# Minibinder recognition of an OsmC family protein

The target is an OsmC family protein from Actinomycetes.

Target sequence: MTTAHNGVATVTGTLTPTEGRFLLSAGTNHFVSDARVGPGEAVTAGELFIAAAVSCALANVNLHGRDLGADLTSASVSAQSERDPDDPTRYRSVVLTLSLPHVPEVVAREILHRFTTTCPIYNTIRRGGAIETVLTAQGWPVNPVGHSGSGS

Starting binder sequence: GIKFRVKKEGYIFLVLFDVETGILNVYIFNEDAEVDDDVDDQDYLDGVQALLRVPDDEEAAKAMVERVAADIIEWFLQQQR

In silico complex, binder last:
């Protein structure tokens, strides 16, 4: 199976006997998703949406970081979305936070640049709505003595 | 964690749920297979995963796992019919 960014990717879905519970298949990878107003037990479409952005960011961090010889130890990405209270068809924001604590700032900025210019998931979201990035790199105290930042 | 097996329509469904991570795995074997809870070295036919929010209450967690596993089992069996 090729990666999604270089070819055709297919995900199928079927209903299950429980209203609002779905079975999704990406090739031989089968997983459950719940509707937002359904059972509320399994990961939702909204969560899968920002998870796709996180996964794409991690793939780009891995690819470009290795090309640049970066130390990707403890690299992480998180995402937060906020629905638009005035327009239920859109998000007010989607924010990706990239933490590259052992990557010098110049190299980390190049990784971010390559990610944001080449990732089809990031750019599809950006062309249709609000998405931003926040970067933390080596040389800034990410976890100083006394643990000063907001967690995660 | 929560673990149990369901034998149905020629298959064994091994249900494994990690309460710390909220990850449910349902592994599917032929009825005749010798199934061990350590799946890493076993040849299963298929696998389905669910990433679940873990209820605080242990009995609620078991009930949730049973409901989700039942939906997975029915999905698989319908694919075979």
């Amino acid at each position: 199976m090729t990666t999604a960014h270089n070819g055709v990717a297919t995900v199928t879905g079927t209903l299950t006997p429980t209203e609002g519970r779905f079975l999704l298949s990406a090739g031989t990878n089968h997983f459950v998703s719940d509707a937002r107003v359904g059972p509320g037990e399994a990961v939702t479409a909204g969560e899968l949406f920002i998870a796709a952005a996180v996964s794409c960011a991690l793939a780009n961090v891995n690819l470009h970081g290795r090309d640049l010889g970066a130390d990707l130890t403890s690299a992480s990405v998180s995402a937060q979305s906020e629905r638009d209270p005035d327009d239920p068809t859109r998000y007010r924001s989607v924010v990706l936070t990239l933490s590259l604590p052992h990557v010098p700032e110049v190299v980390a900025r190049e990784i971010l640049h390559r990610f944001t210019t080449t990732c089809p998931i990031y750019n599809t979201i950006r062309r249709g709505g609000a998405i931003e990035t926040v970067l933390t790199a080596q040389g800034w105290p990410v976890n100083p003595v006394g643990h000063s930042g907001s967690g995660s | 964690g929560i673990k149990f097996r369901v034998k149905k329509e020629g298959y064994i469904f091994l249900v494994l749920f990690d309460v710390e991570t909220g990850i449910l795995n349902v592994y599917i074997f032929n009825e005749d297979a010798e199934v061990d809870d350590d799946v890493d070295d076993q040849d299963y036919l298929d696998g389905v995963q669910a990433l679940l929010r873990v209820p605080d209450d242990e009995e609620a967690a078991k009930a949730m796992v049973e409901r989700v596993a039942a939906d997975i089992i029915e999905w698989f069996l319908q694919q075979q019919r």

All structures and binding effects described here are computed predictions, not measurements.

## The target loop around Glu41

The first variant combines L52N and M64N and ranks far worse than the starting design. Binder Leu52, on the fourth strand, rests against target Ala42, while Met64, on the binder's helix, lies against target Glu41. With two asparagines, no reliable complex is predicted, perhaps because small polar amides cannot replace this nonpolar packing.

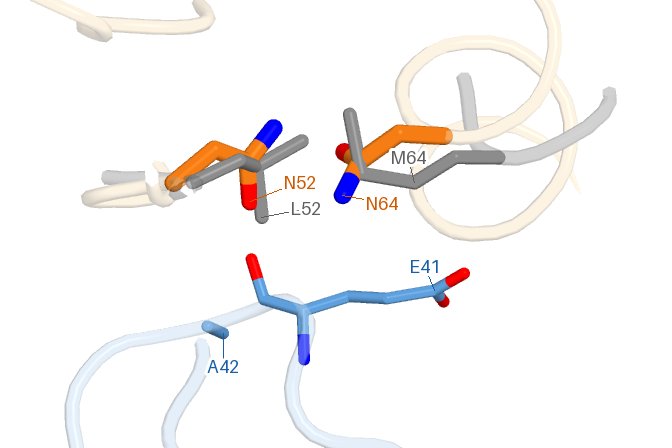
L52N and M64N beside target Glu41 and Ala42, with old side chains gray, new ones orange and target residues blue. Only one of the repeated predictions is pictured each time, with dashes for its possible hydrogen bonds; only those that persist from model to model count as bonds in the text.

R53V with I72T ranks worse. The binder's loop residue Arg53 forms a salt bridge with target Glu47 and hydrogen bonds to the backbones of Glu41 and Ala42; valine keeps only the backbone bond to Glu41. On the helix, Ile72 packs against target Val32, which the smaller threonine only grazes. Either loss could matter.

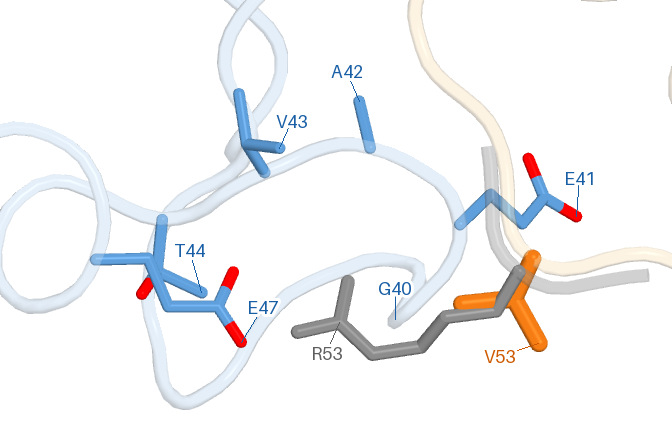
R53V near target Glu41, Ala42 and Glu47.

Pairing L51T with R53H ranks far worse, and the binder's position becomes uncertain. Its Leu51 ordinarily makes a backbone hydrogen bond with target Val43. Threonine could in principle do likewise, but histidine, shorter than arginine and mostly neutral, seems a poor partner for target Glu47.

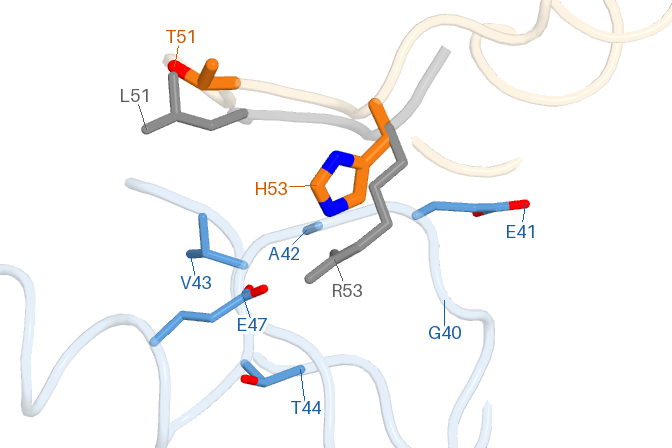
L51T and R53H near target Glu41, Val43 and Glu47.

## The binder helix and its neighboring strand

A variant carrying R67Q and E74R also ranks far worse. In the binder's helix, Arg67 forms a salt bridge with target Glu41, and Glu74 leans on target Pro17. Glutamine removes one positive charge while arginine adds one elsewhere, but without a dependable modelled complex their effects are unclear.

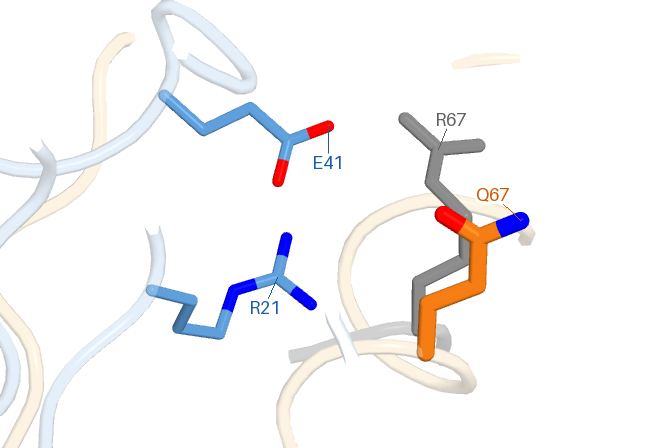
R67Q with target Arg21 and Glu41.

V48M and D71E together rank far worse, leaving no well-defined binding mode. Binder Val48 packs against target His30. Binder Asp71 sits against target Thr16 and Pro17, hydrogen bonds to Thr18 and pairs with Arg21. Glutamate preserves the charge, so the extra length of either new side chain may be the difficulty.

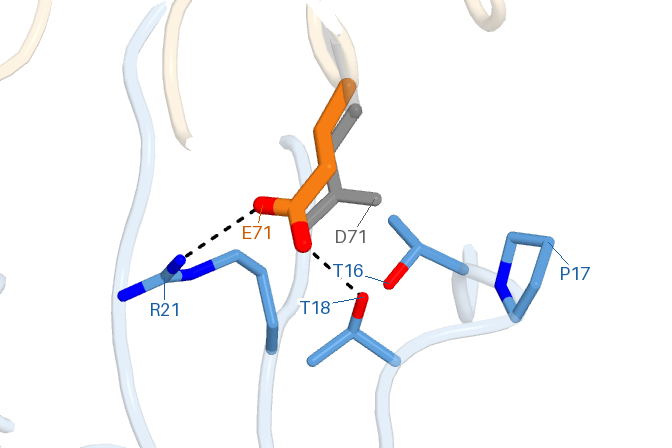
D71E among target Thr16, Pro17, Thr18 and Arg21.

The combination of Q42D and E74W ranks better. Binder loop position 42 makes no lasting target contact with either side chain. Trp74, however, covers target Thr16 as well as Pro17, the only residue glutamate reached. A broad aromatic ring against proline plausibly explains the gain, although it is not tested alone. Both changes enter the parent sequence, the best design so far, on which further variants are built.

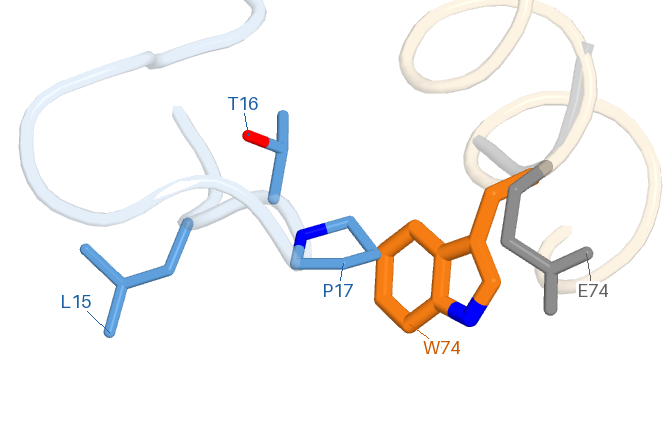
E74W beside target Leu15, Thr16 and Pro17.

## The fourth strand and adjoining loop

Against this new parent, A50V with L52Q ranks far worse and yields no trustworthy placement. Binder Ala50 and Leu52 pack against target Val32 and Ala42, respectively. Valine may crowd the first site, while glutamine, like asparagine earlier, brings a polar group to the second.

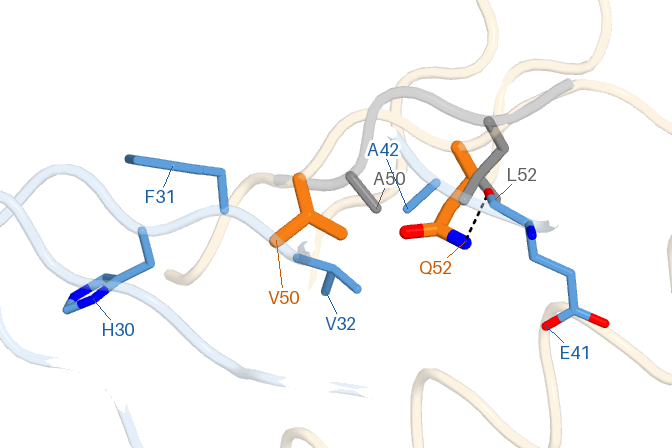
A50V and L52Q near target Val32 and Ala42.

L51R plus R53Y ranks far worse too. Binder Leu51 and Arg53 normally hold target Val43 and Glu47, but this variant has no convincing docked arrangement. Tyrosine cannot form the salt bridge, and an arginine two positions earlier apparently does not compensate.

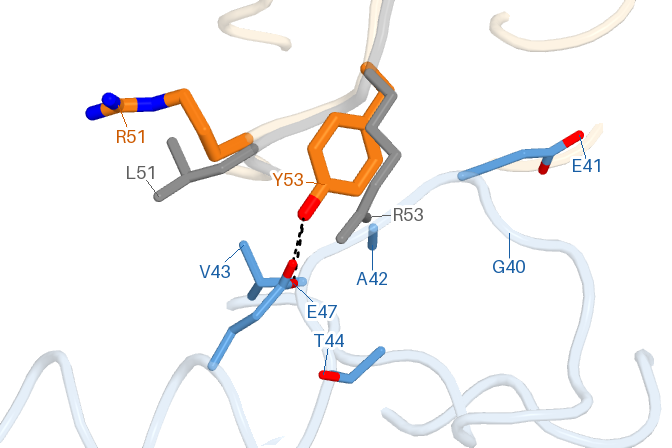
L51R and R53Y near target Glu41, Val43 and Glu47.

## Around target Arg21 and His30

With D46E and D71L, the design ranks worse. On the binder's strand, Glu46 keeps aspartate's hydrogen bond to target His30 and adds packing there. Leu71 still touches target Thr16 and Arg21 but gives up the Thr18 hydrogen bond and the Arg21 salt bridge, suggesting that packing alone is insufficient here.

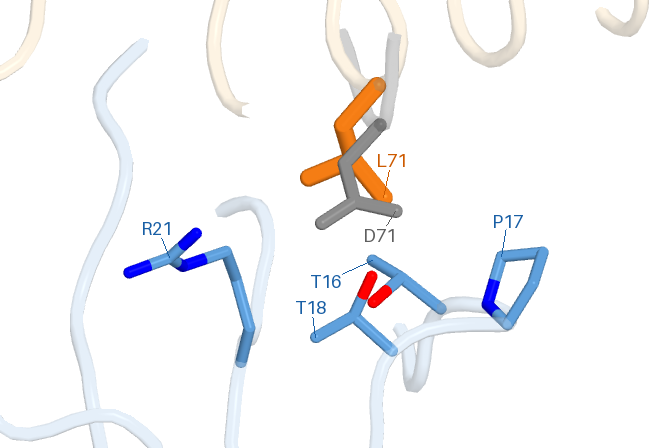
D71L with target Thr16, Thr18 and Arg21.

D71Y accompanied by W75Q ranks far worse. Binder Tyr71 lies against target Thr18, Arg21 and Val32 and hydrogen bonds to the Leu23 backbone, but the salt bridge is gone. Further along the helix, Trp75 spans target Leu23 and His30, whereas glutamine reaches only Leu23. The new contacts apparently cannot offset these losses.

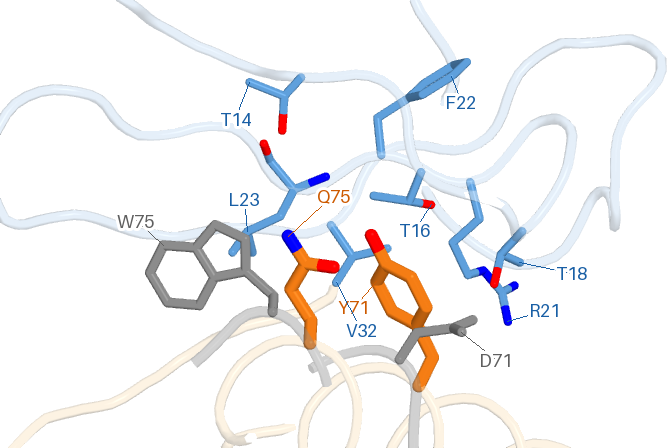
D71Y and W75Q among target Thr18, Arg21, Leu23 and Val32.

## The approach to target Val43 and Glu47

The L51I and R53E variant ranks far worse. Binder Ile51 loses leucine's backbone bond to target Val43 and only brushes the loop. Glu53 retains the backbone bond to target Glu41, but loses the Ala42 bond and puts a negative charge near Glu47, probably turning attraction into repulsion.

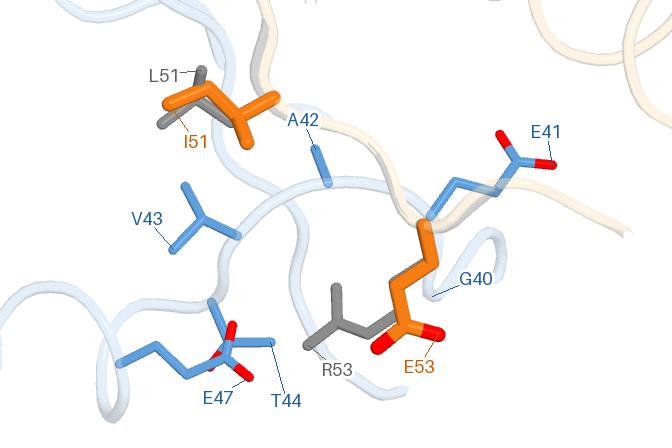
L51I and R53E near target Glu41, Val43 and Glu47.

Introducing L52A and R53I likewise ranks far worse. Binder Ala52 scarcely reaches target Ala42, which leucine covered, and Ile53 keeps none of arginine's polar bonds. Elsewhere, binder Trp75 gains contact with target Thr14, while Arg67 comes close to the like-charged target Arg21. The grip on the target's loop appears to have loosened.

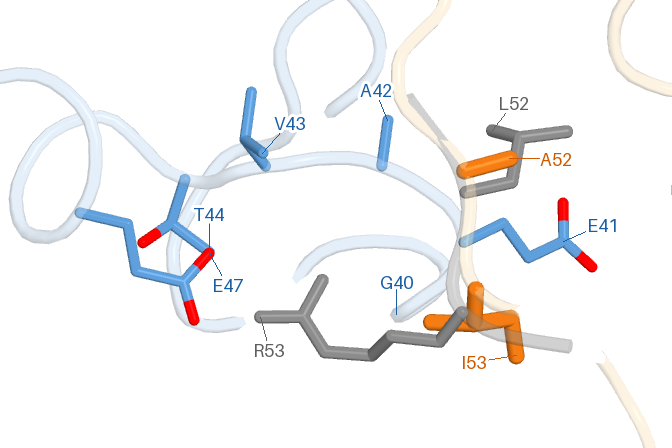
L52A and R53I near target Gly40, Glu41, Ala42 and Glu47.

## The helix face from target Glu41 to Leu23

D46E with R67K ranks worse, although both charges are conserved. Binder Glu46 still hydrogen bonds to target His30, Lys67 still pairs with target Glu41, and binder Trp75 gains packing against target Thr14. Lysine also lies near target Arg21, a possible source of repulsion, though D46E may share responsibility.

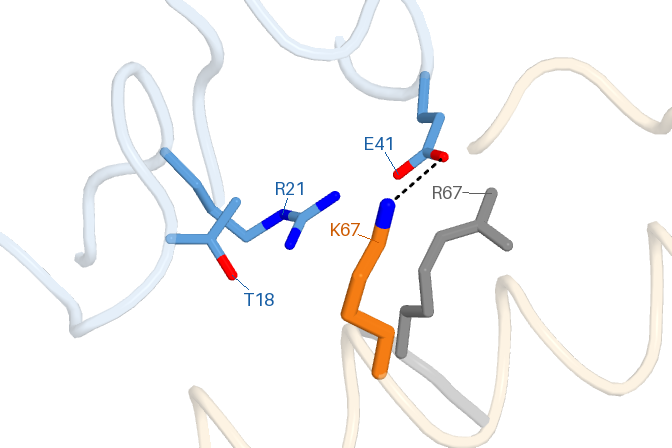
R67K with target Thr18, Arg21 and Glu41.

Combining L51E with I72W ranks far worse, with no credible bound structure. Glutamate puts a charge where binder Leu51 meets target Val43, and tryptophan may be too bulky where binder Ile72 meets target Val32.

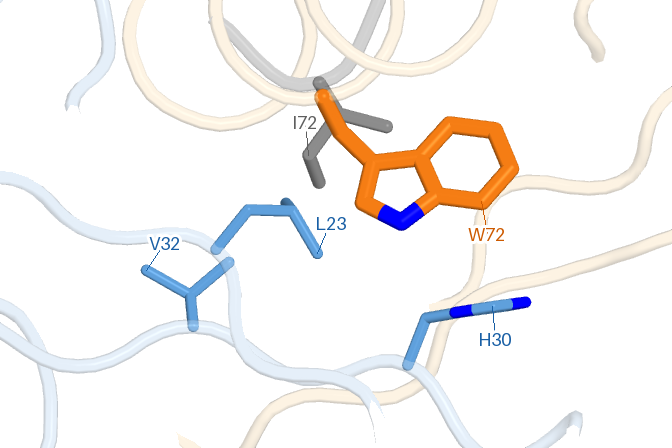
I72W near target Leu23, His30 and Val32.

The double change D71T and W75T ranks worse. Binder Thr71 preserves the hydrogen bond to target Thr18 but cannot form a salt bridge with Arg21. Thr75 loses target His30 and only skims Leu23, and binder Trp74 loses target Thr16. A new bond from binder Arg53 to the backbone of target Gly40 seems too little compensation.

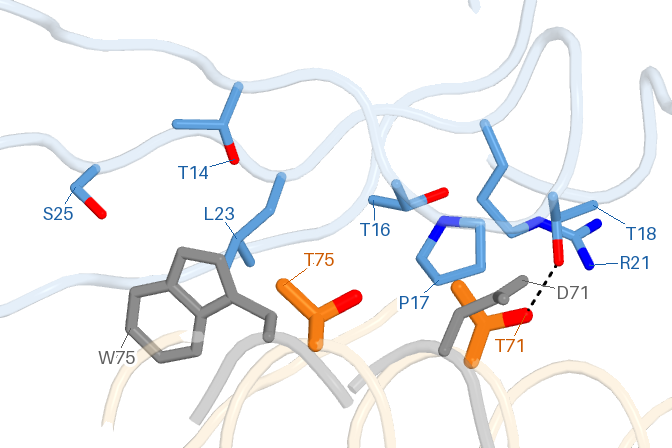
D71T and W75T near target Thr16, Thr18, Arg21 and Leu23.

D46N with V68E also ranks worse. Binder Asn46 maintains the hydrogen bond to target His30. On the helix, Val68 has only marginal contacts, whereas glutamate forms a salt bridge with target Arg21 but also approaches target Asp34 and Glu41. Binder Arg67 ends up near that same arginine. These like-charge encounters may outweigh the bridge and small gains elsewhere.

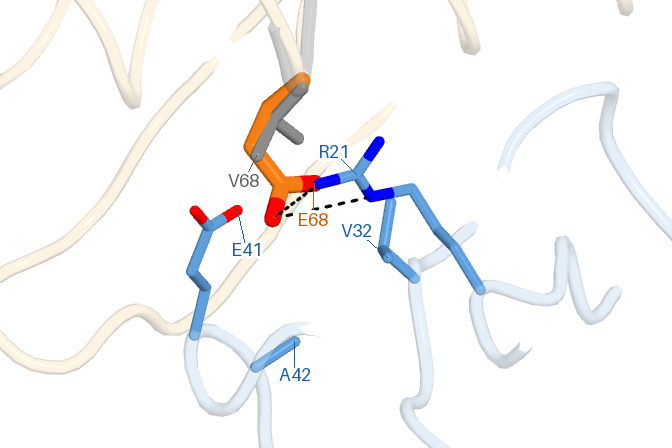
V68E among target Arg21, Val32 and Glu41.

## The target strand from Asn29 to Val32

Q49Y together with I72M ranks better, and both changes are retained. Binder Tyr49 keeps glutamine's backbone hydrogen bonds to target His30 and Val32, and adds packing against Asn29, His30 and Phe31. Met72 rests on target Val32, as isoleucine did. The aromatic ring's extra coverage is the likelier explanation, although the two changes are not separated.

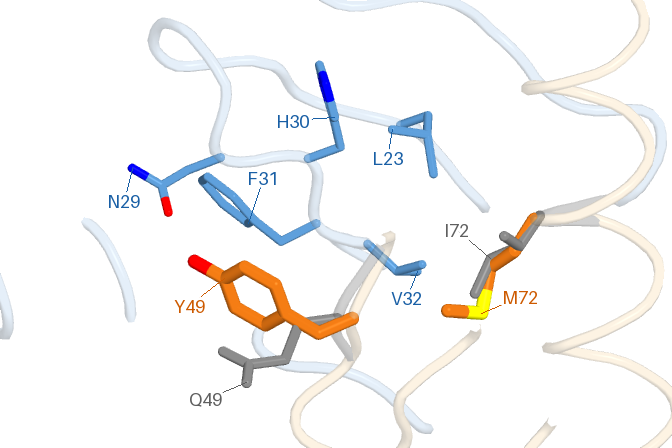
Q49Y and I72M with target Asn29, His30, Phe31 and Val32.

## The assembled interface

The best design overall carries Q42D, Q49Y, I72M and E74W. It ranks far better than the starting design, and its interface is predicted with confidence.

Final binder sequence: GIKFRVKKEGYIFLVLFDVETGILNVYIFNEDAEVDDDVDDDDYLDGVYALLRVPDDEEAAKAMVERVAADMIWWFLQQQR

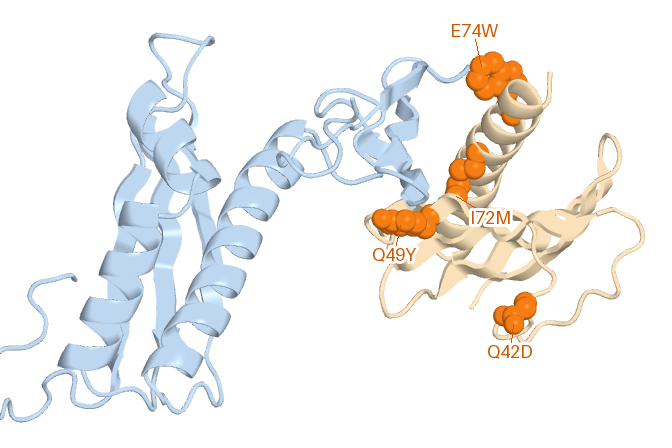
The whole final complex, with the target pale blue, the binder pale orange and side chains that differ from the start as orange spheres.

Because every variant contains two changes, preferences at single positions remain inferences. The predictions favor a binder strand that hydrogen bonds through its backbone at position 49 to target His30 and Val32, and at position 51 to target Val43. They favor an aromatic ring at binder position 49 and nonpolar side chains at Val48, Ala50, Leu51 and Leu52. Binder Arg53 continues this edge by pairing with target Glu47, and every variant replacing it ranks lower.

On the binder's helix, the predictions favor Met64 and Arg67 against target Glu41, and the short, acidic Asp71 against target Thr18 and Arg21. A medium-sized nonpolar residue at binder position 72 suits target Val32. Tryptophans at binder positions 74 and 75 cover the target's Thr16–Pro17 and Leu23–His30 patches, respectively.

The changes to avoid, on these predictions, are those that remove the salt bridges, shrink Trp75, put polar groups at the strand's packing sites, add much bulk beside target Val32, or bring like charges near target Arg21, Glu41 or Glu47.